# Minibinder variants against Peroxynitrite isomerase 1

The target is Peroxynitrite isomerase 1 from Actinomycetota.

Target sequence: MVAPVPLHPDVVALAPLLGVWVGEGTGEYPTVPSFAYTEEITFGHVGKPFLSYVQRTRAADDGRPLHSETGYVRSPAPHCVEWILAHPTGITEILEGILERIVTGEGDTLRIDVESTAVGRSASAKEVSAVGRTIELAGDTLTYSVRMAAVGMPLQHHLSAVLHRA

Starting binder: MKKKIEDYTEEELFDARYSDDPELQKAYYEWRKELDKKYKTPDLFFEHYKGKYAKTPVFQRLKKKYKKRKKEREKKK

This is the structural model for those sequences.
């Protein structure tokens, strides 16, 4: 039988992310009608200094596939996070930011706050110039919000979701 | 006289990978070599050069942001 691979020390602080998360979110942007979705996120590892990240969403009304993205999470220094993403829309993102452990009266919250330092676009992709993401994990609940500057719009709220460990 | 990398707090380790302090740099590099050997990690994931990442505008901005937020949390009762 296959034994679990030990988590690499460089990403031990990210360990609470590991696993499968399922939940629901909403999307809005000035150029499209508002929508609701269900979501599955998986963070995994192979004992190397990174986590894998895979995400899929489906429309809340009929379950049709909507969006997916994939990438890696890295930590080049304590409390620093890099998130490297690819999207089927022809976009790549390099996000960099901080990881915080916030102690409250209700327990610990892990907070990741990243913003793009680079956004790549294929020649046919629609314009996306900046992305920001805030992720908070408390117990078995993961919440996030995404900000985006795209198609001539300034950086503003785009997505938010609440997920629970599966 | 020498401190092992395991003797440092997370705050002290924030800059440890890129420190110009000769003892911390040596301790970090020795620890890193043992870690990479144990996990069979090829030398391609990060720049481990002396202070190179620590001197980037990105890292300096993140360090300031982290310290500011930590200080704000410590002011709350």
């Amino acid at each position: 039988m296959v034994a679990p691979v030990p988590l690499h020390p460089d990403v031990v602080a990210l360990a609470p992310l590991l696993g499968v998360w399922v939940g629901e979110g909403t999307g809005e942007y000035p150029t499209v009608p508002s929508f609701a979705y269900t979501e599955e996120i998986t963070f995994g590892h192979v004992g190397k200094p990174f986590l894998s990240y895979v995400q899929r969403t489906r429309a809340a009304d009929d379950g049709r596939p909507l969006h997916s993205e994939t990438g890696y999470v890295r930590s080049p220094a304590p409390h620093c996070v890099e998130w490297i993403l690819a999207h089927p829309t022809g976009i790549t993102e390099i996000l960099e930011g901080i990881l915080e452990r916030i102690v409250t009266g209700e327990g610990d919250t892990l907070r990741i706050d990243v913003e793009s330092t680079a956004v790549g676009r294929s020649a046919s992709a629609k314009e996306v110039s900046a992305v920001g993401r805030t992720i908070e994990l408390a117990g078995d609940t993961l919440t996030y919000s995404v900000r985006m500057a795209a198609v001539g719009m300034p950086l503003q709220h785009h997505l938010s979701a609440v997920l629970h460990r599966a | 006289m020498k401190k092992k990398i395991e003797d440092y707090t997370e705050e002290e380790l924030f800059d440890a990978r890129y420190s110009d302090d000769p003892e911390l740099q040596k301790a970090y590099y020795e620890w890193r070599k043992e870690l990479d050997k144990k996990y069979k990690t090829p030398d391609l994931f990060f720049e481990h050069y002396k202070g190179k990442y620590a001197k980037t505008p990105v890292f300096q901005r993140l360090k300031k942001k982290y310290k500011k937020r930590k200080k704000e949390r410590e002011k709350k009762k």

All structures and binding outcomes here are computational predictions, and none has been measured.

## Around the target's P76–H79 loop

The first variant carries Y53→I. Y53, in a binder loop, rests against target P76 and A77. The mutation is predicted to make the binder much looser than the parent sequence, here the starting design. The variant has no reliably modelled binding position. A flat ring suits a proline surface, and the shorter, branched isoleucine probably cannot cover the same area.

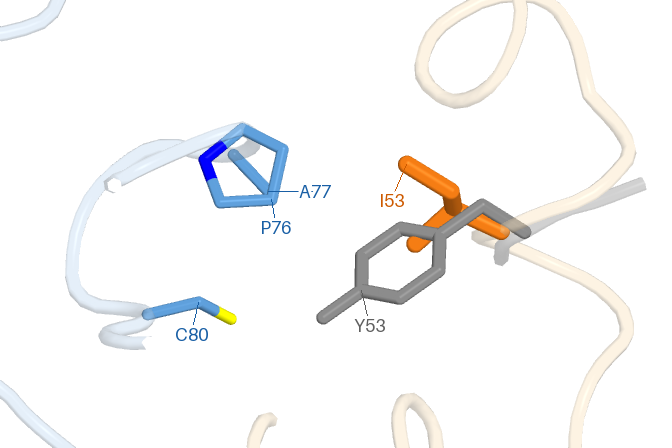
Y53→I beside target P76, A77 and C80, with the old side chain gray, the new one orange and target residues blue. The close-ups each come from a single predicted structure, whose polar contacts are dashed; the description keeps to bonds found in a majority of the models.

Next come E10→R, F45→E and K65→R together. Binder E10 in helix 1 touches target H79. F45 in helix 3 lies against target P49 and F50 and hydrogen-bonds through its backbone to R74. K65 in helix 4 contacts target I98 and forms a salt bridge with D113. This variant is predicted to bind less strongly, and its placement is uncertain. Putting a charge on the nonpolar P49 and F50 patch is a plausible cost, but the mutations cannot be judged separately.

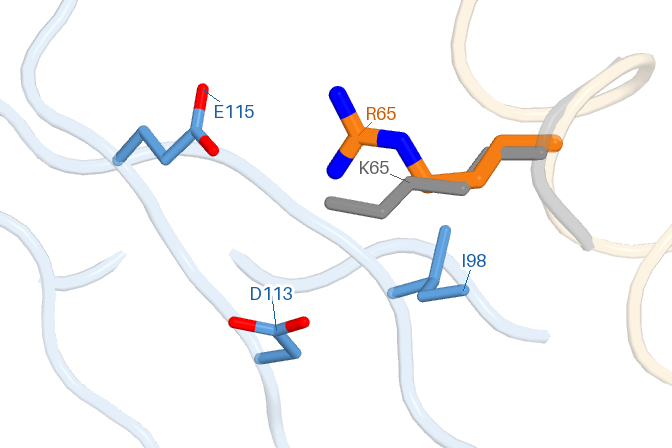
K65→R with target I98, D113 and E115.

F46→Y adds a hydroxyl to a helix 3 ring that sits among target P49, R74, S75 and P76. Of the two, the parent sequence is the better predicted binder. Y46 keeps no consistent contact. Binder R17 also loses its salt bridge to target D10, and F45 loses both F50 and its hydrogen bond to R74. In this arrangement the site may lack room or a partner for the hydroxyl.

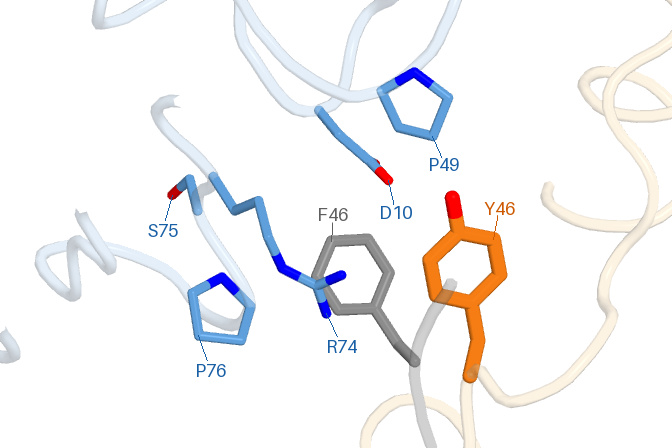
F46→Y with target D10, P49, R74, S75 and P76.

R17→Q is paired with K65→R. R17, in a binder loop, forms the salt bridge with target D10, hydrogen-bonds to the backbone of S75 and P76, and leans on A77 and P78. K65 contacts target I98 and D113. Under these mutations, predicted affinity goes down sharply, and no dependable complex emerges. Glutamine cannot form a salt bridge, but K65→R appears in both this and an earlier weakened variant, so the loss cannot be assigned to position 17.

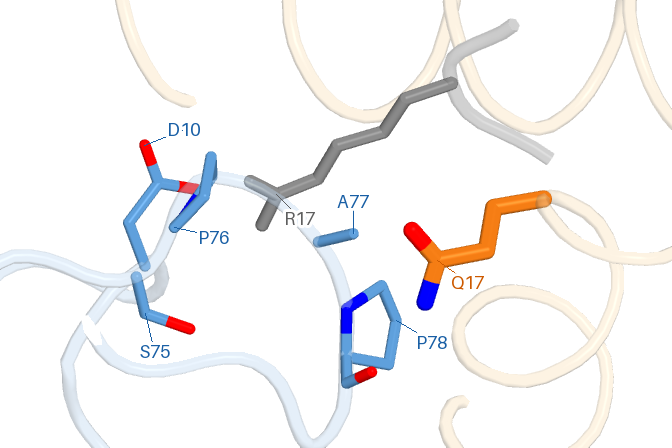
R17→Q, with the variant laid onto the earlier design's pose, near target D10 and S75 through P78.

## The strand face and the P49 patch

L62→Q changes a helix 4 leucine that lies across target C80, G97 and I98. The mutation greatly weakens predicted affinity, leaving the binder without a credible docked position. These strand residues offer a largely nonpolar surface, where an amide would probably give up water without finding replacement hydrogen bonds.

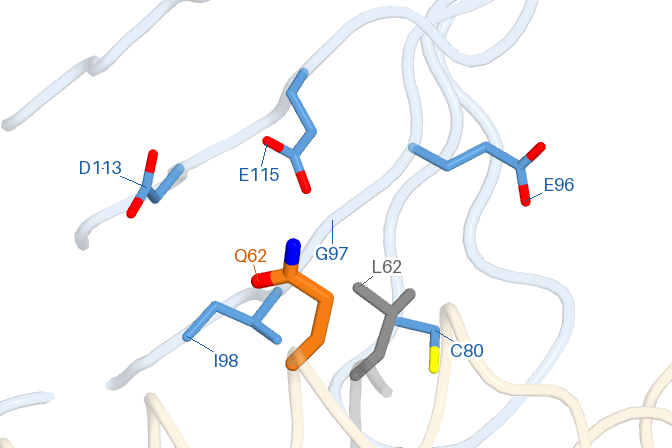
L62→Q with target C80, E96, G97, I98, D113 and E115.

F14→R and F46→H replace two phenylalanines. F14 in helix 1 covers target P78, H79 and C80, while F46 occupies the site between target P49 and P76. The predicted outcome for engagement of the target is a loss. The complex is too uncertain to assign new contacts. Making both positions more polar may cost hydrophobic burial, though neither mutation is tested alone.

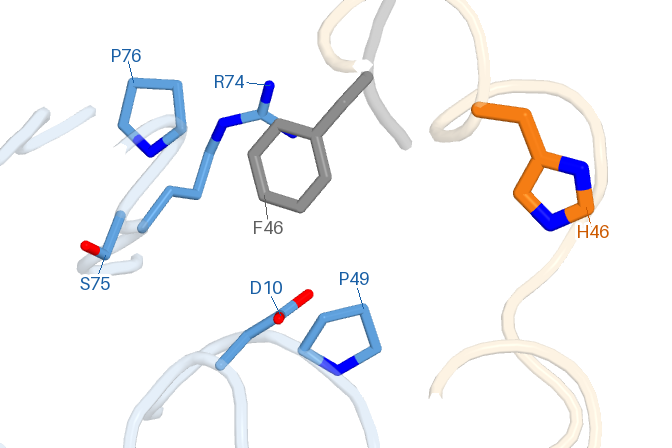
F14→R and F46→H variant laid onto the earlier design's pose, showing F46→H with target D10, P49, R74, S75 and P76.

R17→S and F46→N shorten two binder side chains that both reach target S75 and P76, with R17 also bridging to D10. Together they are expected to make the binder tighter, and this variant becomes the parent sequence. S17 has no persistent contact, and N46 only grazes target D10 and P49. Elsewhere, binder E11 gains a hydrogen bond to target H79 and Y53 reaches C80, although D36 comes near the like-charged target D10. The smaller residues may let the binder settle differently. Evidently, neither arginine 17 nor a ring at 46 is indispensable.

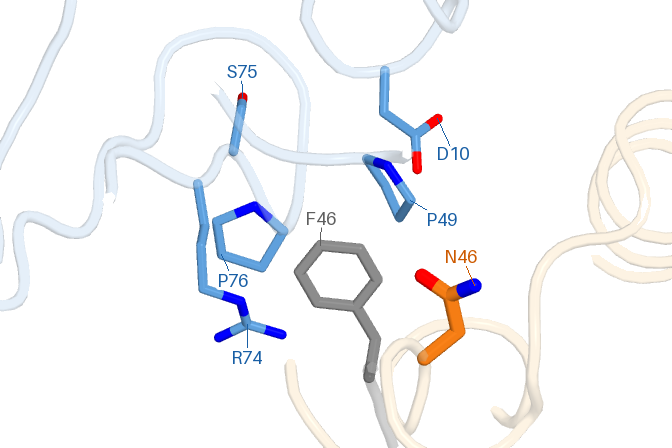
F46→N with target D10, P49, R74, S75 and P76.

## The target's N-terminal loop and other contact sites

L35→H and V58→I come next. Binder L35 in helix 2 touches target P9, and V58 in helix 4 touches target E96. The variant is predicted to bind far less strongly. Both new residues keep those partners, but binder Y39 loses target H8 and T41 loses P49. A change of shape may displace the loop carrying them, though the contacts do not explain so large a drop.

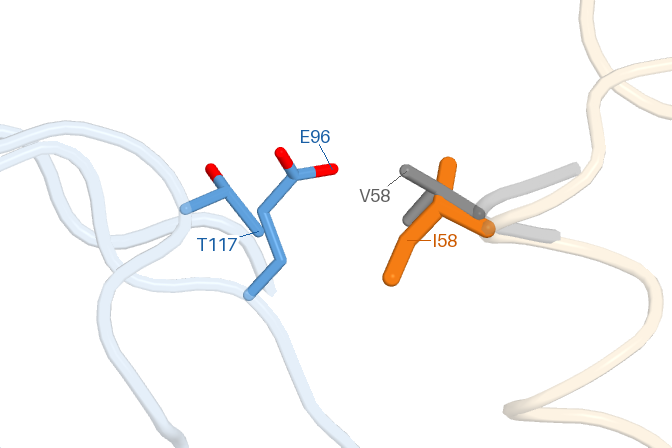
V58→I with target E96 and T117.

E10→Y and D36→H remove two binder acids, one touching target H79 and the other close to target D10. The better binder, by prediction, is the parent sequence. The variant shifts on the target: Y10 meets V12, and H36 brushes H8 and D10. Binder F14 trades target P78 for A13, Y18 gains H79 and F45 gains A77, while E11 loses its hydrogen bond to H79 and Y39 loses H8. Any relief of charge repulsion seems to be outweighed by the rearrangement.

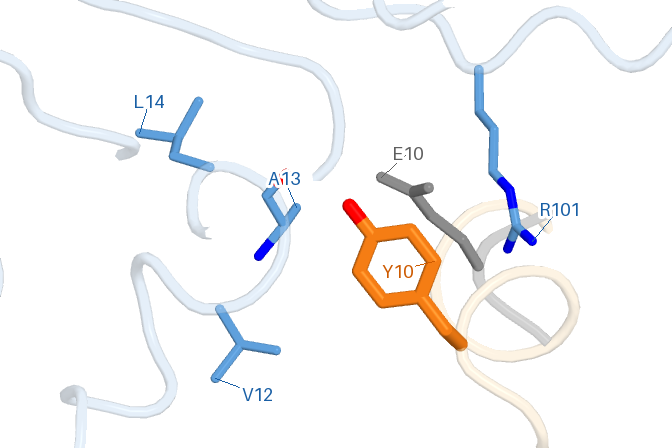
E10→Y, with the old binder laid onto the new pose, beside target V12, A13, L14 and R101.

The next variant combines I5→V, E10→D and N46→F. Binder I5, in a loop, has no regular target contact, E10 touches target H79, and N46 skims target D10 and P49. Predicted affinity goes up, and all three mutations are carried forward. Neither V5 nor the binder's new D10 holds a contact. The restored F46 now meets target I98, a different partner from those it started with, and D36 no longer sits near target D10. New nonpolar contact and less repulsion could both contribute, but no single mutation can take the credit.

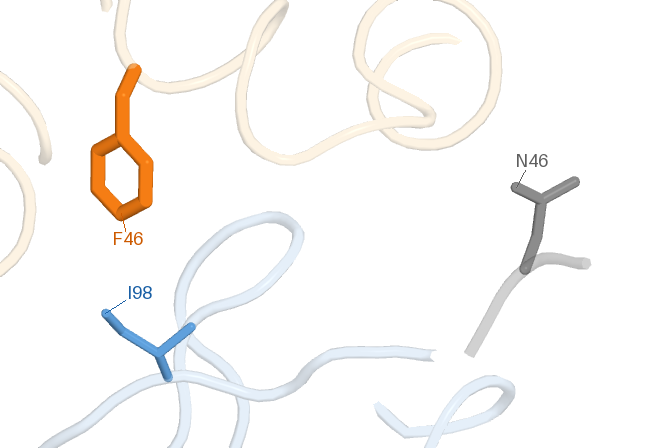
N46→F, with the old binder laid onto the new pose, beside target I98.

R32→N alters helix 2. In the current parent sequence, R32 lies along target P9, D10 and A77, forms a salt bridge with D10, and hydrogen-bonds to S75 and to the backbones of D10 and S75. The mutation weakens predicted affinity severely. N32 keeps only a hydrogen bond to target D10. Asparagine presumably lacks the reach and charge that let arginine tie two target loops together.

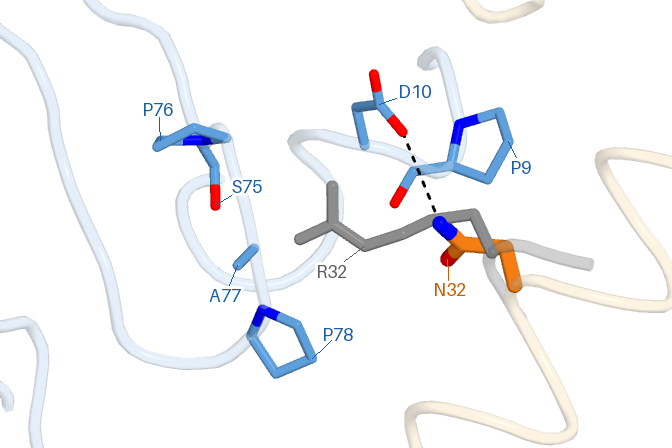
R32→N with target P9, D10 and S75 through P78.

## Contacts along helices 2 and 4

L62→I swaps in an isomer where the binder's leucine now contacts target G97 and I98. The predicted outcome is essentially no change, and the parent sequence stays. I62 keeps G97 but loses I98. Set beside the glutamine variant, this suggests that nonpolar character matters more here than exact branching.

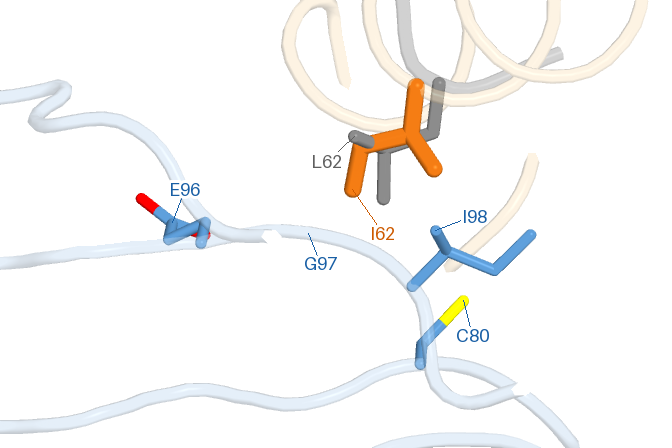
L62→I with target C80, E96, G97 and I98.

Y28→N, Y29→T and R73→H arrive together. In helix 2, Y28 contacts target H8 and hydrogen-bonds to D10, and Y29 covers H8 and P9. R73 in helix 4 only just reaches target E100. The mutations are predicted to leave the binder neither tighter nor looser, and they are not kept. N28 makes faint contact with target H8 and D10, T29 retains P9, and H73 has no stable partner. New hydrogen bonds, from binder S17 to target D10 and from R32 to the A77 backbone, may offset the lost rings.

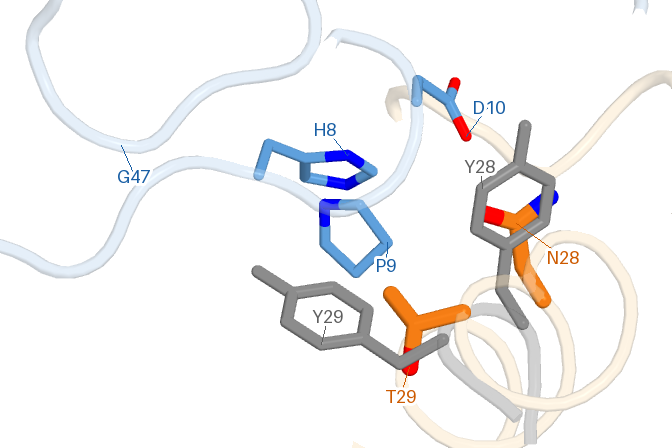
Y28→N and Y29→T with target H8, P9, D10 and G47.

K33→R is combined with Y39→P. Binder K33 in helix 2 touches target P9. Y39, in the following loop, now rests on target P78 and makes a backbone hydrogen bond to H79. The variant is expected to bind much less strongly, and no trustworthy arrangement is found. Proline removes the aromatic ring and the backbone NH and constrains the loop, making it the likelier cause, though K33→R is not ruled out.

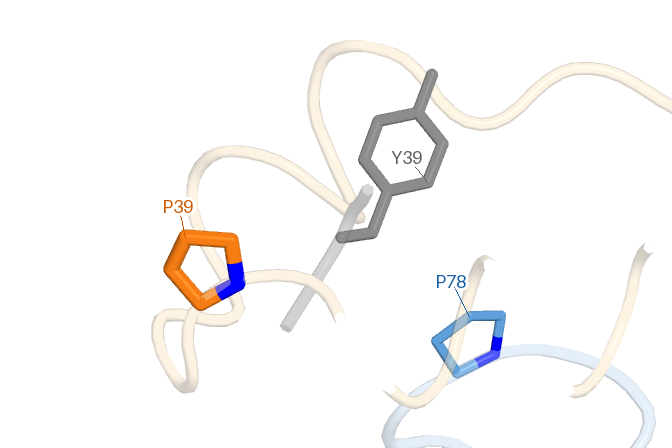
Y39→P, with the variant laid onto the earlier design's pose, beside target P78.

R69→L replaces a helix 4 arginine that forms a salt bridge with target D113 but also lies near the positively charged target R111. Of the two, the variant is predicted to bind better, and it becomes the parent sequence. L69 rests against target D113, and binder K65 gains close contact with that residue too. Removing repulsion from R111 while keeping a side chain against the surface may be worth more than the salt bridge.

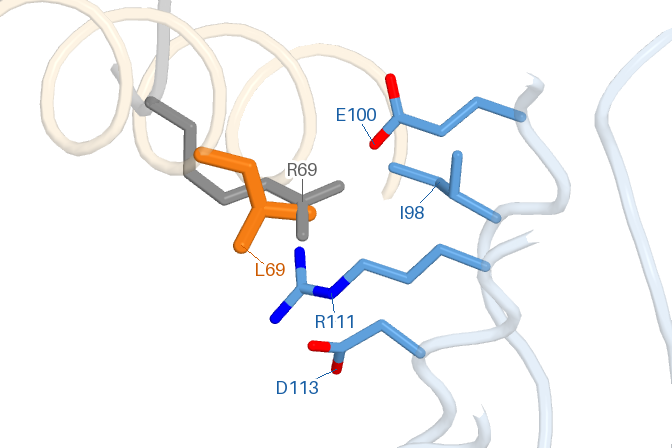
R69→L with target I98, E100, R111 and D113.

## The resulting interface

The best design overall carries I5→V, E10→D, R17→S and R69→L, with position 46 back at phenylalanine. It is predicted to bind far better than the starting binder, with a confidently modelled interface.

Final binder: MKKKVEDYTDEELFDASYSDDPELQKAYYEWRKELDKKYKTPDLFFEHYKGKYAKTPVFQRLKKKYKKLKKEREKKK

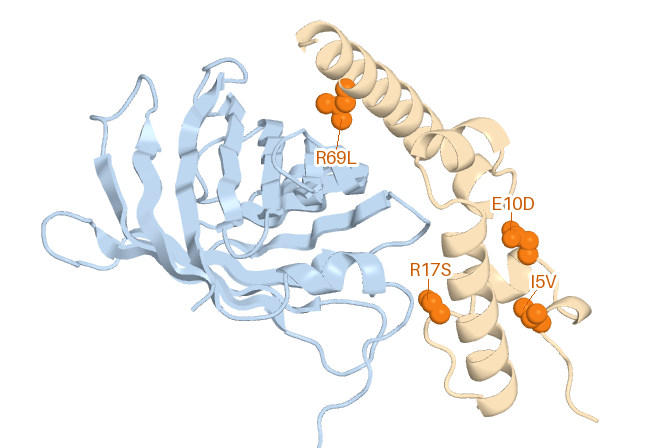
The whole final complex, with the target pale blue, the binder pale orange and side chains that differ from the start as orange spheres.

The predictions favor three anchors, each supported by a single mutation: a long, positive arginine at binder position 32 linking target D10 and S75, an aromatic residue at 53 over target P76 and A77, and leucine or isoleucine at 62 near target G97.

With less direct evidence, they favor keeping F45 against target A77 through C80, and binder residues 39 to 41 free to make backbone hydrogen bonds to target H79. On the strands, K65 pairs with target D113 and E115, while position 69, near target R111, does better with leucine than arginine. Positions 28, 29 and 73 tolerate smaller residues when changed together, serine is acceptable at 17, and the preference at 46 depends on the surrounding design.

The changes to avoid are a short side chain at 32, loss of the ring at 53 and a polar residue at 62. Proline at 39 and an acid at 45 are also suspect, though each is seen only alongside other mutations.